Nanobody variants against a peptidase M1 C-terminal domain protein

The target was the peptidase M1 alanyl aminopeptidase C-terminal domain-containing protein from Pentapetalae.

Target sequence: MSNIPGNVENVRNLLSHPAFDLRNPNKVYSLIGGFCGSPVNFHAKDGSGYKFVGEIVMQLDQINPQVASRMVSAFSRWRRCDETRQNLAKAQLEKILSANGLSENVFEIASKSLAA

Starting nanobody (VHH), numbered sequentially along the chain: QLQLVESGGGLVQPGGSLRLSCEASGFLFRIKYIGWYRQAPGKQRELVAFIDSGGGTEYADSVKGRFTISRDNAKNTVYLQMNSLRPEDTAIYYCAALRPSGGYLNAYWGKGTPVTVSS

Predicted complex (target, then binder):
Amino acid sequence: MSNIPGNVENVRNLLSHPAFDLRNPNKVYSLIGGFCGSPVNFHAKDGSGYKFVGEIVMQLDQINPQVASRMVSAFSRWRRCDETRQNLAKAQLEKILSANGLSENVFEIASKSLAA
Amino acid sequence: QLQLVESGGGLVQPGGSLRLSCEASGFLFRIKYIGWYRQAPGKQRELVAFIDSGGGTEYADSVKGRFTISRDNAKNTVYLQMNSLRPEDTAIYYCAALRPSGGYLNAYWGKGTPVTVSS
């Protein structure tokens, strides 16, 4: 797990590789879970980490809702962040909840994260 | 088809109250969640409140303690009581019903009712 700045682009490049299979939950958990556990990347001040994970959640939700819901839980403690990060993370949760065809799994986790 | 008709929007002063209604018609069984979203000009649509089929409610943090969602099954109507209104509550309010299908939620939207909080 890398905790260095700019890791978003490394993870994005790995995800875009033709051999990477989003249907393989172990590889998704390892890659995206490692990213979410990296404060410098996930909690980047510009919100790029939150935006990236939000995009991945919406992609995964159409493939494997159980994996997607696990990834969206990375936002569950958003209120522990400073005000700027709170607003940026909240915006991603709201974007996810406004998506058409959202799974029950992701809806439940995202809605409870906003309520908590 | 499920149809949702919102009413009760309008112009109100800060600190005032409004009660929004969403009357549902059509296929009312199998709705797991029904509630309200809002969208202010130039802003992303956001969840406000919803009520599940068992009566459980959830609220966005920004409206907790000020808004109350309730359901009258006899009238097939969901209400949003909005108290202590603030200018930032200004938005078009949309009723939404979410019906489960194959592990996913199909969303049905009303046309929206505008709420303006201004002196």

All structures and outcomes here were computed predictions, with no measured affinities behind them.

With G103Y and Y104S in its CDR3, the binder was predicted to bind worse than the starting sequence, which served as the working design. The mutations shifted an aromatic ring one place along the loop and removed a flexible glycine. Neither sequence could be placed reliably on the target, so no contact explained the difference.

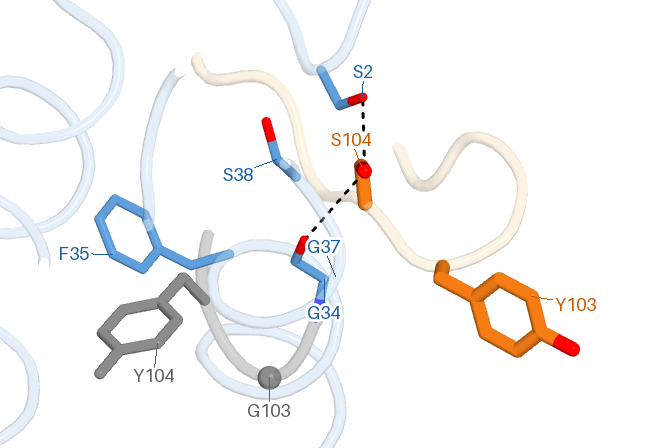
Binder mutations G103Y and Y104S near target S2, G34, F35, G37 and S38, with the old binder laid onto the new pose, old side chains gray, new ones orange and target residues blue. The close-ups each come from a single predicted structure, whose polar contacts are dashed; the text follows the consensus of the predictions, so the two can differ.

For Y104H and L105Y, the computed call was weaker binding than the working design. These CDR3 neighbours became a smaller, more polar ring and a bulky aromatic. The binding geometry was uncertain before and after, and the pair was set aside.

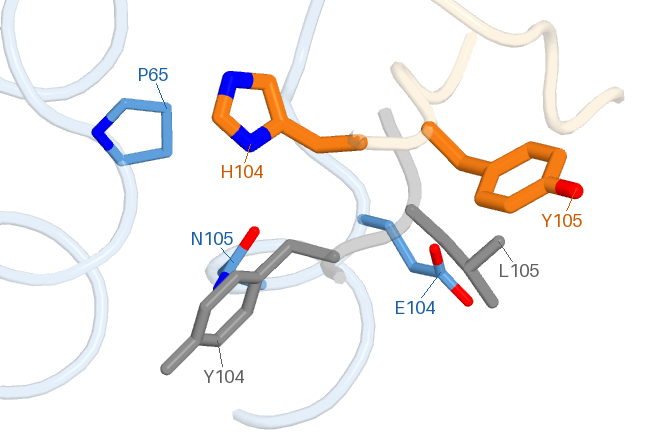
Y104H and L105Y near target P65, E104 and N105, with the old binder laid onto the new pose.

The Y33V and Y104L variant's predicted affinity sank below that of the working design. One tyrosine in CDR1 and another in CDR3 gave way to aliphatic side chains, each losing a ring and a hydroxyl. There was still no dependable model of the complex in which to trace the cause.

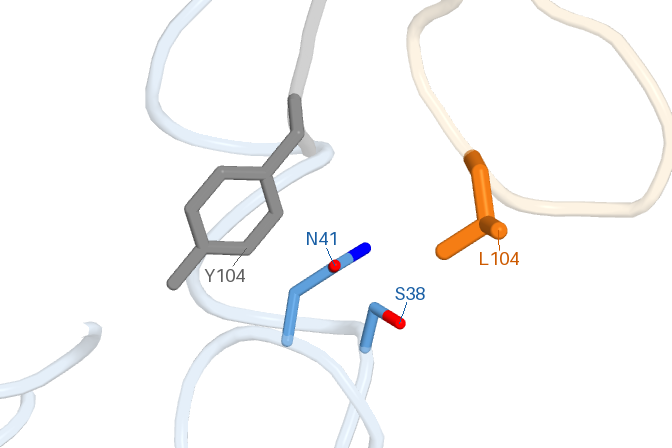
Y104L near target S38 and N41, with the old binder superimposed on the new pose.

Given Y33M, P100N and G103H, predicted binding dropped. CDR1 traded a ring for a flexible chain, while CDR3 lost both a rigid proline and a pliable glycine. The loop's shape could have changed, but the binder's placement was too uncertain to tell.

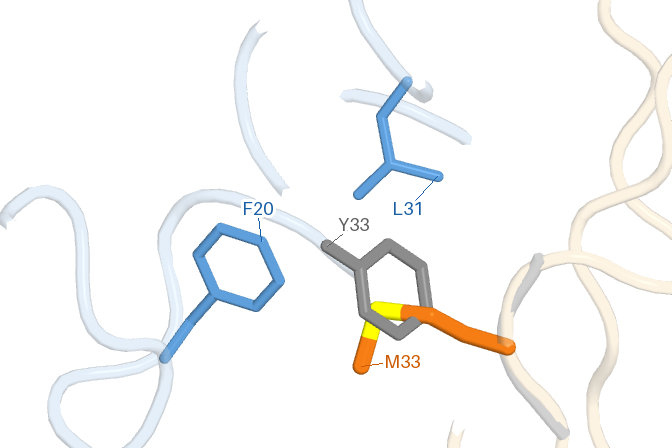
Y33M near target F20 and L31, with the old binder laid onto the new pose.

With K32S, Y33T and Y104F in place, the binder was expected to hold the target less well. Two CDR1 side chains became short and polar, removing a positive charge, and the CDR3 tyrosine lost its hydroxyl. No trustworthy contacts were available to separate these effects.

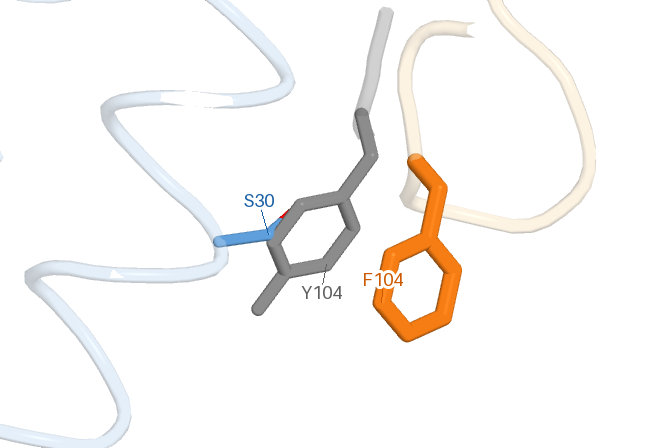
Y104F near target S30, with the old binder overlaid on the new pose.

The mutations E58D, L98K and L105K weakened modelled binding relative to the working design. They shortened a CDR2 acid and replaced two CDR3 leucines with lysines. Charges are costly to bury, although without a settled pose that was only a possible explanation.

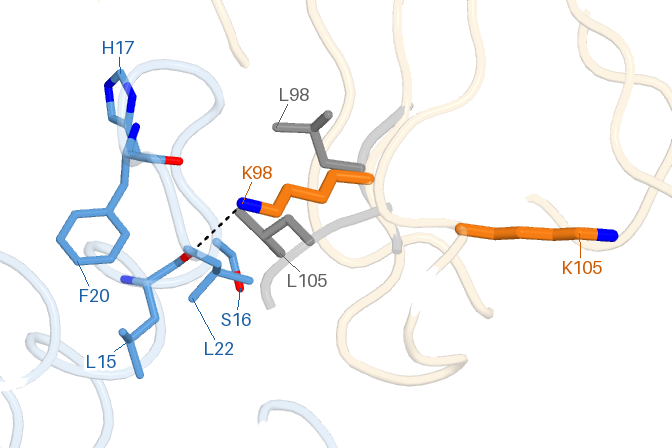
L98K and L105K near target L15, S16, H17, F20 and L22, with the old binder laid onto the new pose.

The Y33W and Y104T variant's computed affinity fell below that of the working design. It enlarged the CDR1 ring and replaced the CDR3 ring with a small branched side chain. Its position on the target remained unresolved, and the starting sequence was retained.

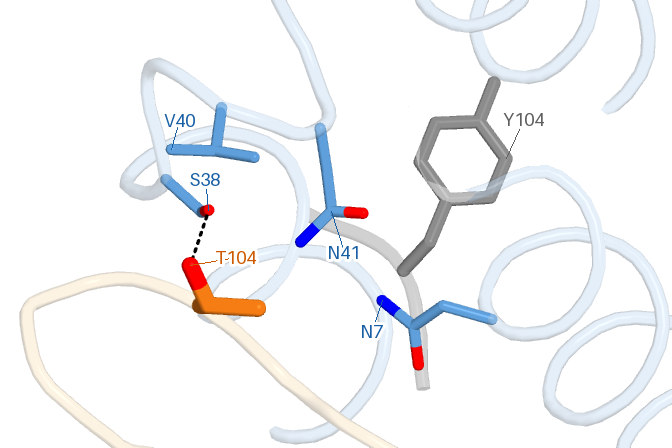
Y104T near target N7, S38, V40 and N41, with the old binder superimposed on the new pose.

Given E58G and A107I, predicted binding rose, and this variant became the working design. The binder could now be placed with confidence. In CDR3, I107 made a hydrogen bond through its backbone to target N100, in a loop between helices, while G58 in CDR2 only grazed target A115. Alanine has the same backbone groups, so any benefit from isoleucine may have come from its branched side chain steadying the local conformation. Because the mutations arrived together, neither could be credited alone.

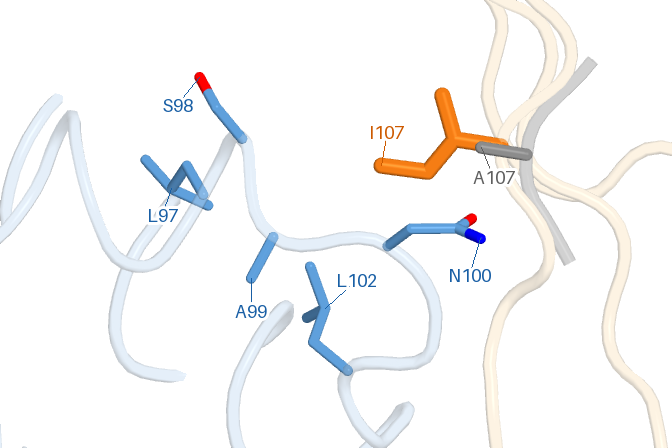
A107I beside target L97, S98, A99, N100 and L102.

With F29G, R30N and G58E in place, the binder was predicted to bind better, and all three were carried forward. Binder positions 29 and 30 in CDR1 had no consistent target contact before or after. The restored E58 brushed target K112 as well as A115, putting an acid near a positive charge without forming a salt bridge.

Most of the contact changes lay elsewhere. Binder F50 gained packing against target F107, binder D61 against target A116, and binder I107 against target N100. Binder K64 lost its hydrogen bond to the backbone of target A115, and binder P100 and L105 lost packing against target E104 and S103, respectively. This suggested a small resettling of the interface, which the mutated residues' own contacts did not explain. It also showed that a well-defined pose did not require glycine at binder position 58.

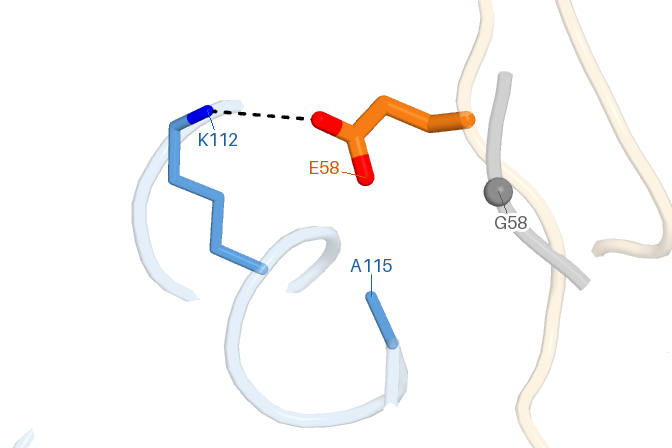
G58E beside target K112 and A115.

For K32N and Y104N, the computed call was much weaker binding, and the variant had no reliable pose. In the working design, K32 in CDR1 formed a salt bridge with target E104. Binder Y104 hydrogen-bonded to the backbone of target D61 and lay against target Q62, P65, G101, L102 and S103, spanning a helix and the nearby loop. Asparagine offers neither lysine's charge nor tyrosine's reach and broad surface, so either loss could have been responsible.

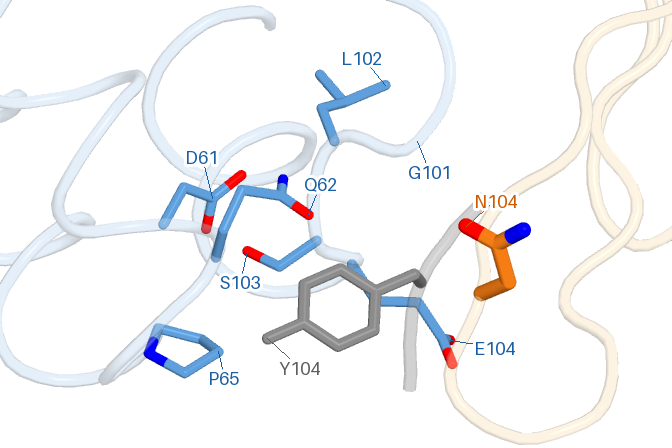
Y104N among target D61, Q62, P65 and G101 through E104, with the variant laid onto the earlier design's pose.

The Y33F, F50Y and L98I variant's predicted affinity sank far below that of the working design, and its placement became uncertain. The three original residues, one from each CDR, all pressed against target F107, with binder F50 also meeting target S111. The changes were chemically modest: a hydroxyl removed, a hydroxyl added and a branch point moved. Their combined cost suggested a close fit around the target's phenyl ring, though it did not reveal which change was least tolerated.

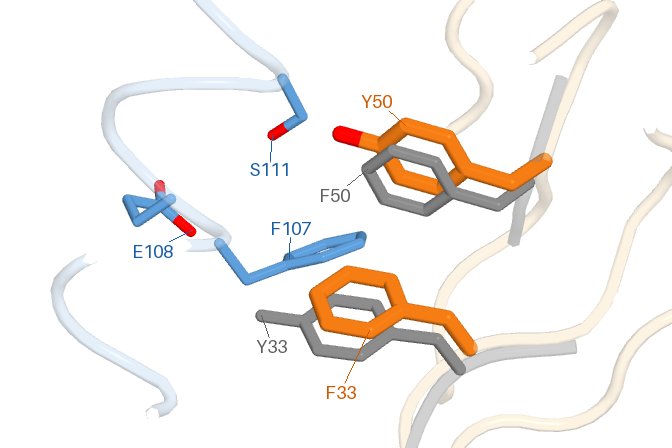
Y33F and F50Y around target F107, E108 and S111.

Given Y59W and N106S, predicted binding stayed about level, and the working design was left unchanged. Y59 in CDR2 had only skimmed target L114, A115 and A116, and tryptophan skimmed just the first two. In CDR3, serine kept the same faint contact with target N100 that asparagine had made. Neither side chain appeared to carry much of the interface, and the larger ring found no extra packing.

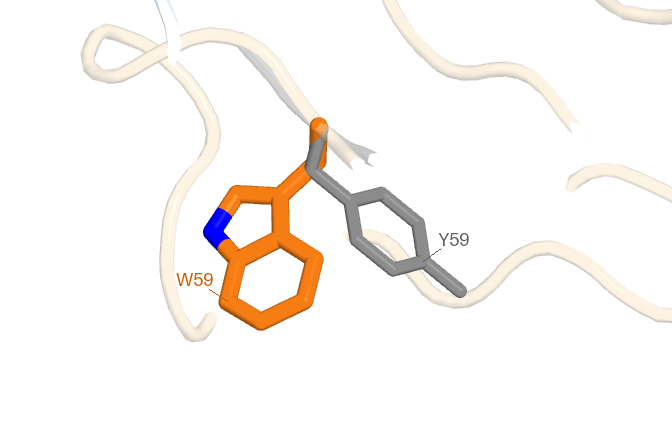
Y59W on the binder, with no target residue near enough to be drawn.

With Y59R, L105F and I107G in place, the binder was predicted to bind far worse and could no longer be positioned reliably. Binder L105 had made backbone-to-backbone hydrogen bonds with target G101 and L102 while packing against target E104 and F107. Binder I107 had both hydrogen-bonded to and rested on target N100. Phenylalanine may have fitted the leucine's space poorly, and glycine would have removed packing and loosened CDR3. The arginine added a charge at a lightly engaged position, with an effect that could not be separated. None of the three was kept.

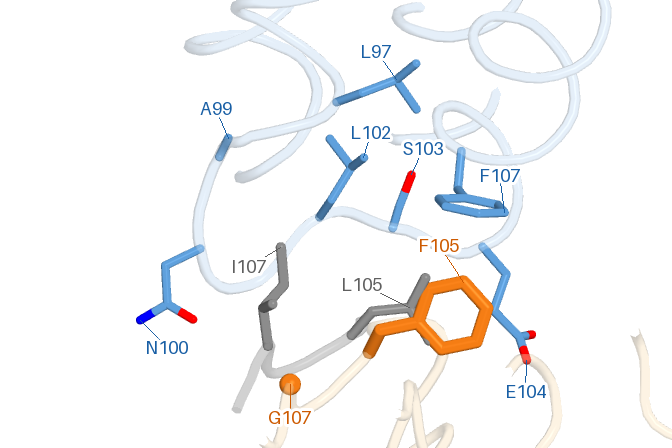
L105F and I107G beside target L97, A99, N100, L102, S103, E104 and F107.

For Y59V and P100S, the computed call was greatly improved binding, and this variant became the working design. Where the CDR2 tyrosine had made only glancing contacts, V59 formed a backbone-to-backbone hydrogen bond with target A116, at the end of the target chain. In CDR3, P100 had scarcely reached target E104, whereas S100 hydrogen-bonded to it. Binder K32 also gained packing against target E104, and binder E58 against target A115, while binder Y104 lost its packing against target L102.

Serine can donate hydrogen bonds and proline cannot, which plausibly made it a better neighbour for a glutamate. Valine may have let the CDR2 backbone approach the target's tail more closely than tyrosine or tryptophan had. Each mutation gained a bond, so their shares of the improvement remained unknown.

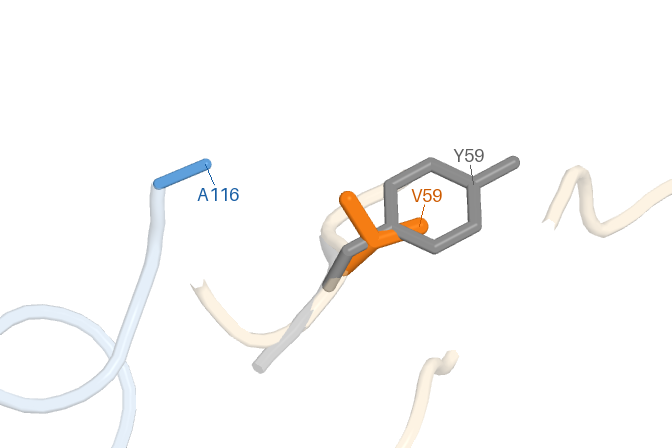
Y59V beside target A116.

The K32F and V59I variant's modelled affinity fell far below that of the working design, leaving no dependable pose. Binder K32 had supplied both packing and a salt bridge at target E104, and phenylalanine could not replace the charge pairing. That seemed the likelier cause, and it was consistent with the earlier losses involving K32S and K32N. However, the lysine had not been mutated alone, and isoleucine's extra carbon could also have disturbed the backbone bond to target A116.

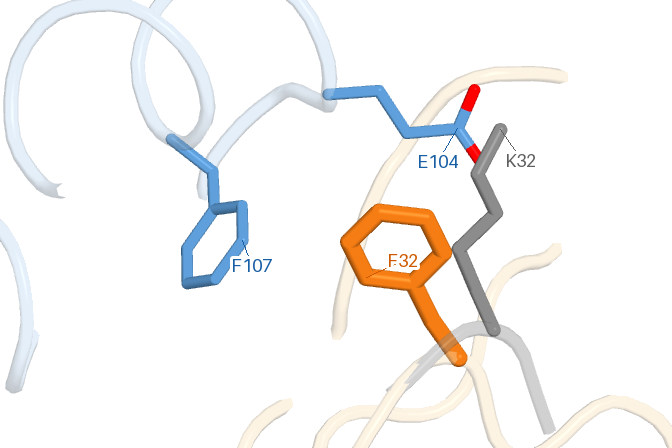
K32F beside target E104 and F107.

Given K32L, Y33A and Y104D, predicted binding dropped sharply and the binder's placement became unclear. Three sets of contacts were affected at once. Leucine could not form the salt bridge to target E104, and alanine lacked the ring that had met target F107. Aspartate was probably too short to reproduce the tyrosine's bond to the backbone of target D61 or its packing on target Q62 and P65. It also brought negative charge toward a region that already held acidic residues. The working design stood.

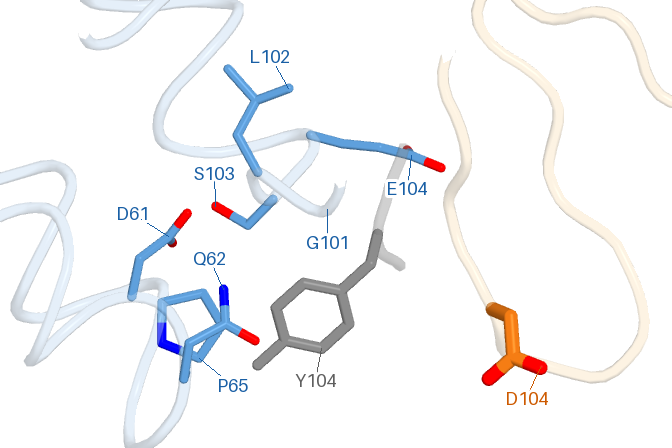
Y104D among target D61, Q62, P65 and G101 through E104, with the variant overlaid on the earlier design's pose.

With G103D and L105G in CDR3, the binder was expected to bind much worse, and no convincing pose emerged. Binder G103 had shared a backbone hydrogen bond with target E104, so aspartate would have placed one acid near another while restricting the loop. Binder L105 had packed against target L102, S103, E104 and F107. Glycine removed that entire side chain and may also have loosened the backbone bonds to target G101 and L102. The pair was not carried forward.

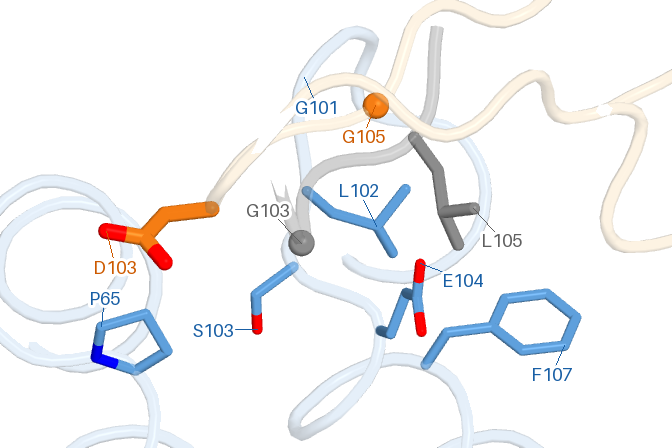
G103D and L105G near target P65, G101 through E104 and F107, with the variant laid onto the earlier design's pose.

The mutations F50N and L105H greatly weakened computed binding relative to the working design and left the pose uncertain. Binder F50 had rested against target F107 and S111, and binder L105 had also packed against F107 while pairing with the target loop. Both replacements were more polar, which probably suited the nonpolar ring poorly. Tyrosine, lysine, phenylalanine and glycine at binder position 105 had also accompanied losses, hinting that leucine's shape mattered along with its hydrophobicity, although each came with other mutations.

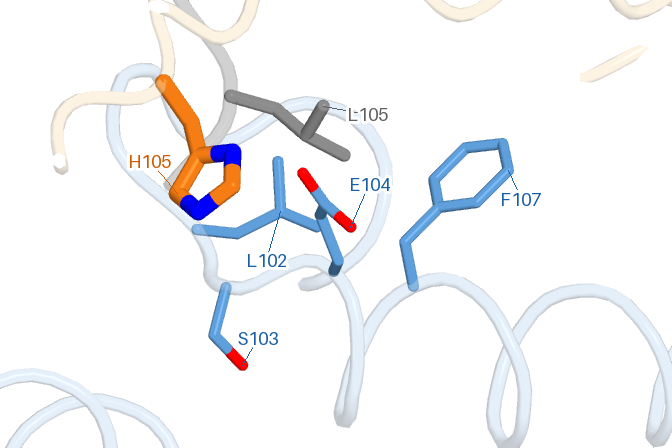
L105H near target L102, S103, E104 and F107, with the variant superimposed on the earlier design's pose.

The best design overall was the variant that introduced Y59V and P100S, which also carried F29G, R30N and A107I. It had a confidently modelled interface and was predicted to bind far better than the start.

Final sequence: QLQLVESGGGLVQPGGSLRLSCEASGFLGNIKYIGWYRQAPGKQRELVAFIDSGGGTEVADSVKGRFTISRDNAKNTVYLQMNSLRPEDTAIYYCAALRSSGGYLNIYWGKGTPVTVSS

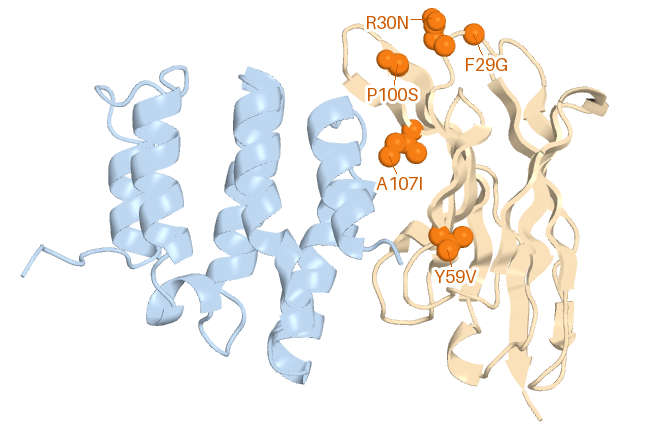
The whole final complex, with the target pale blue, the binder pale orange and the side chains that differ from the start shown as orange spheres.

The predictions favored a binder that surrounded target F107 with closely fitting aromatic and aliphatic side chains, supplied here by Y33, L47, F50, L98 and L105. At target E104 they favored a positive charge and hydrogen-bonding partners, namely binder K32, S100 and the backbone of G103. Binder Y104 provided a long, hydroxyl-tipped ring that reached target D61, Q62 and P65. Backbone hydrogen bonds were also prominent, with binder L105 and I107 holding the target loop from N100 to L102, and the compact binder V59 pairing with target A116.

The nanobody framework contributed too, although no variant tested these positions. Binder Y37 and Q44 hydrogen-bonded to the backbones of target L97 and A91, respectively, and binder D61 formed a salt bridge with target R79 and a backbone bond with target L114. Binder E46 paired with target K90 but also sat close to the like charge of target E94.

Binder positions 29, 30 and 106 made little or no contact and appeared open to change. Since every variant combined mutations, the preferences at single positions remained inferences. With that limit, the predictions argued against removing the binder's charge at 32, replacing G103 or Y104, reducing L105 or I107 to glycine, or altering the shape or polarity of the side chains gathered around target F107.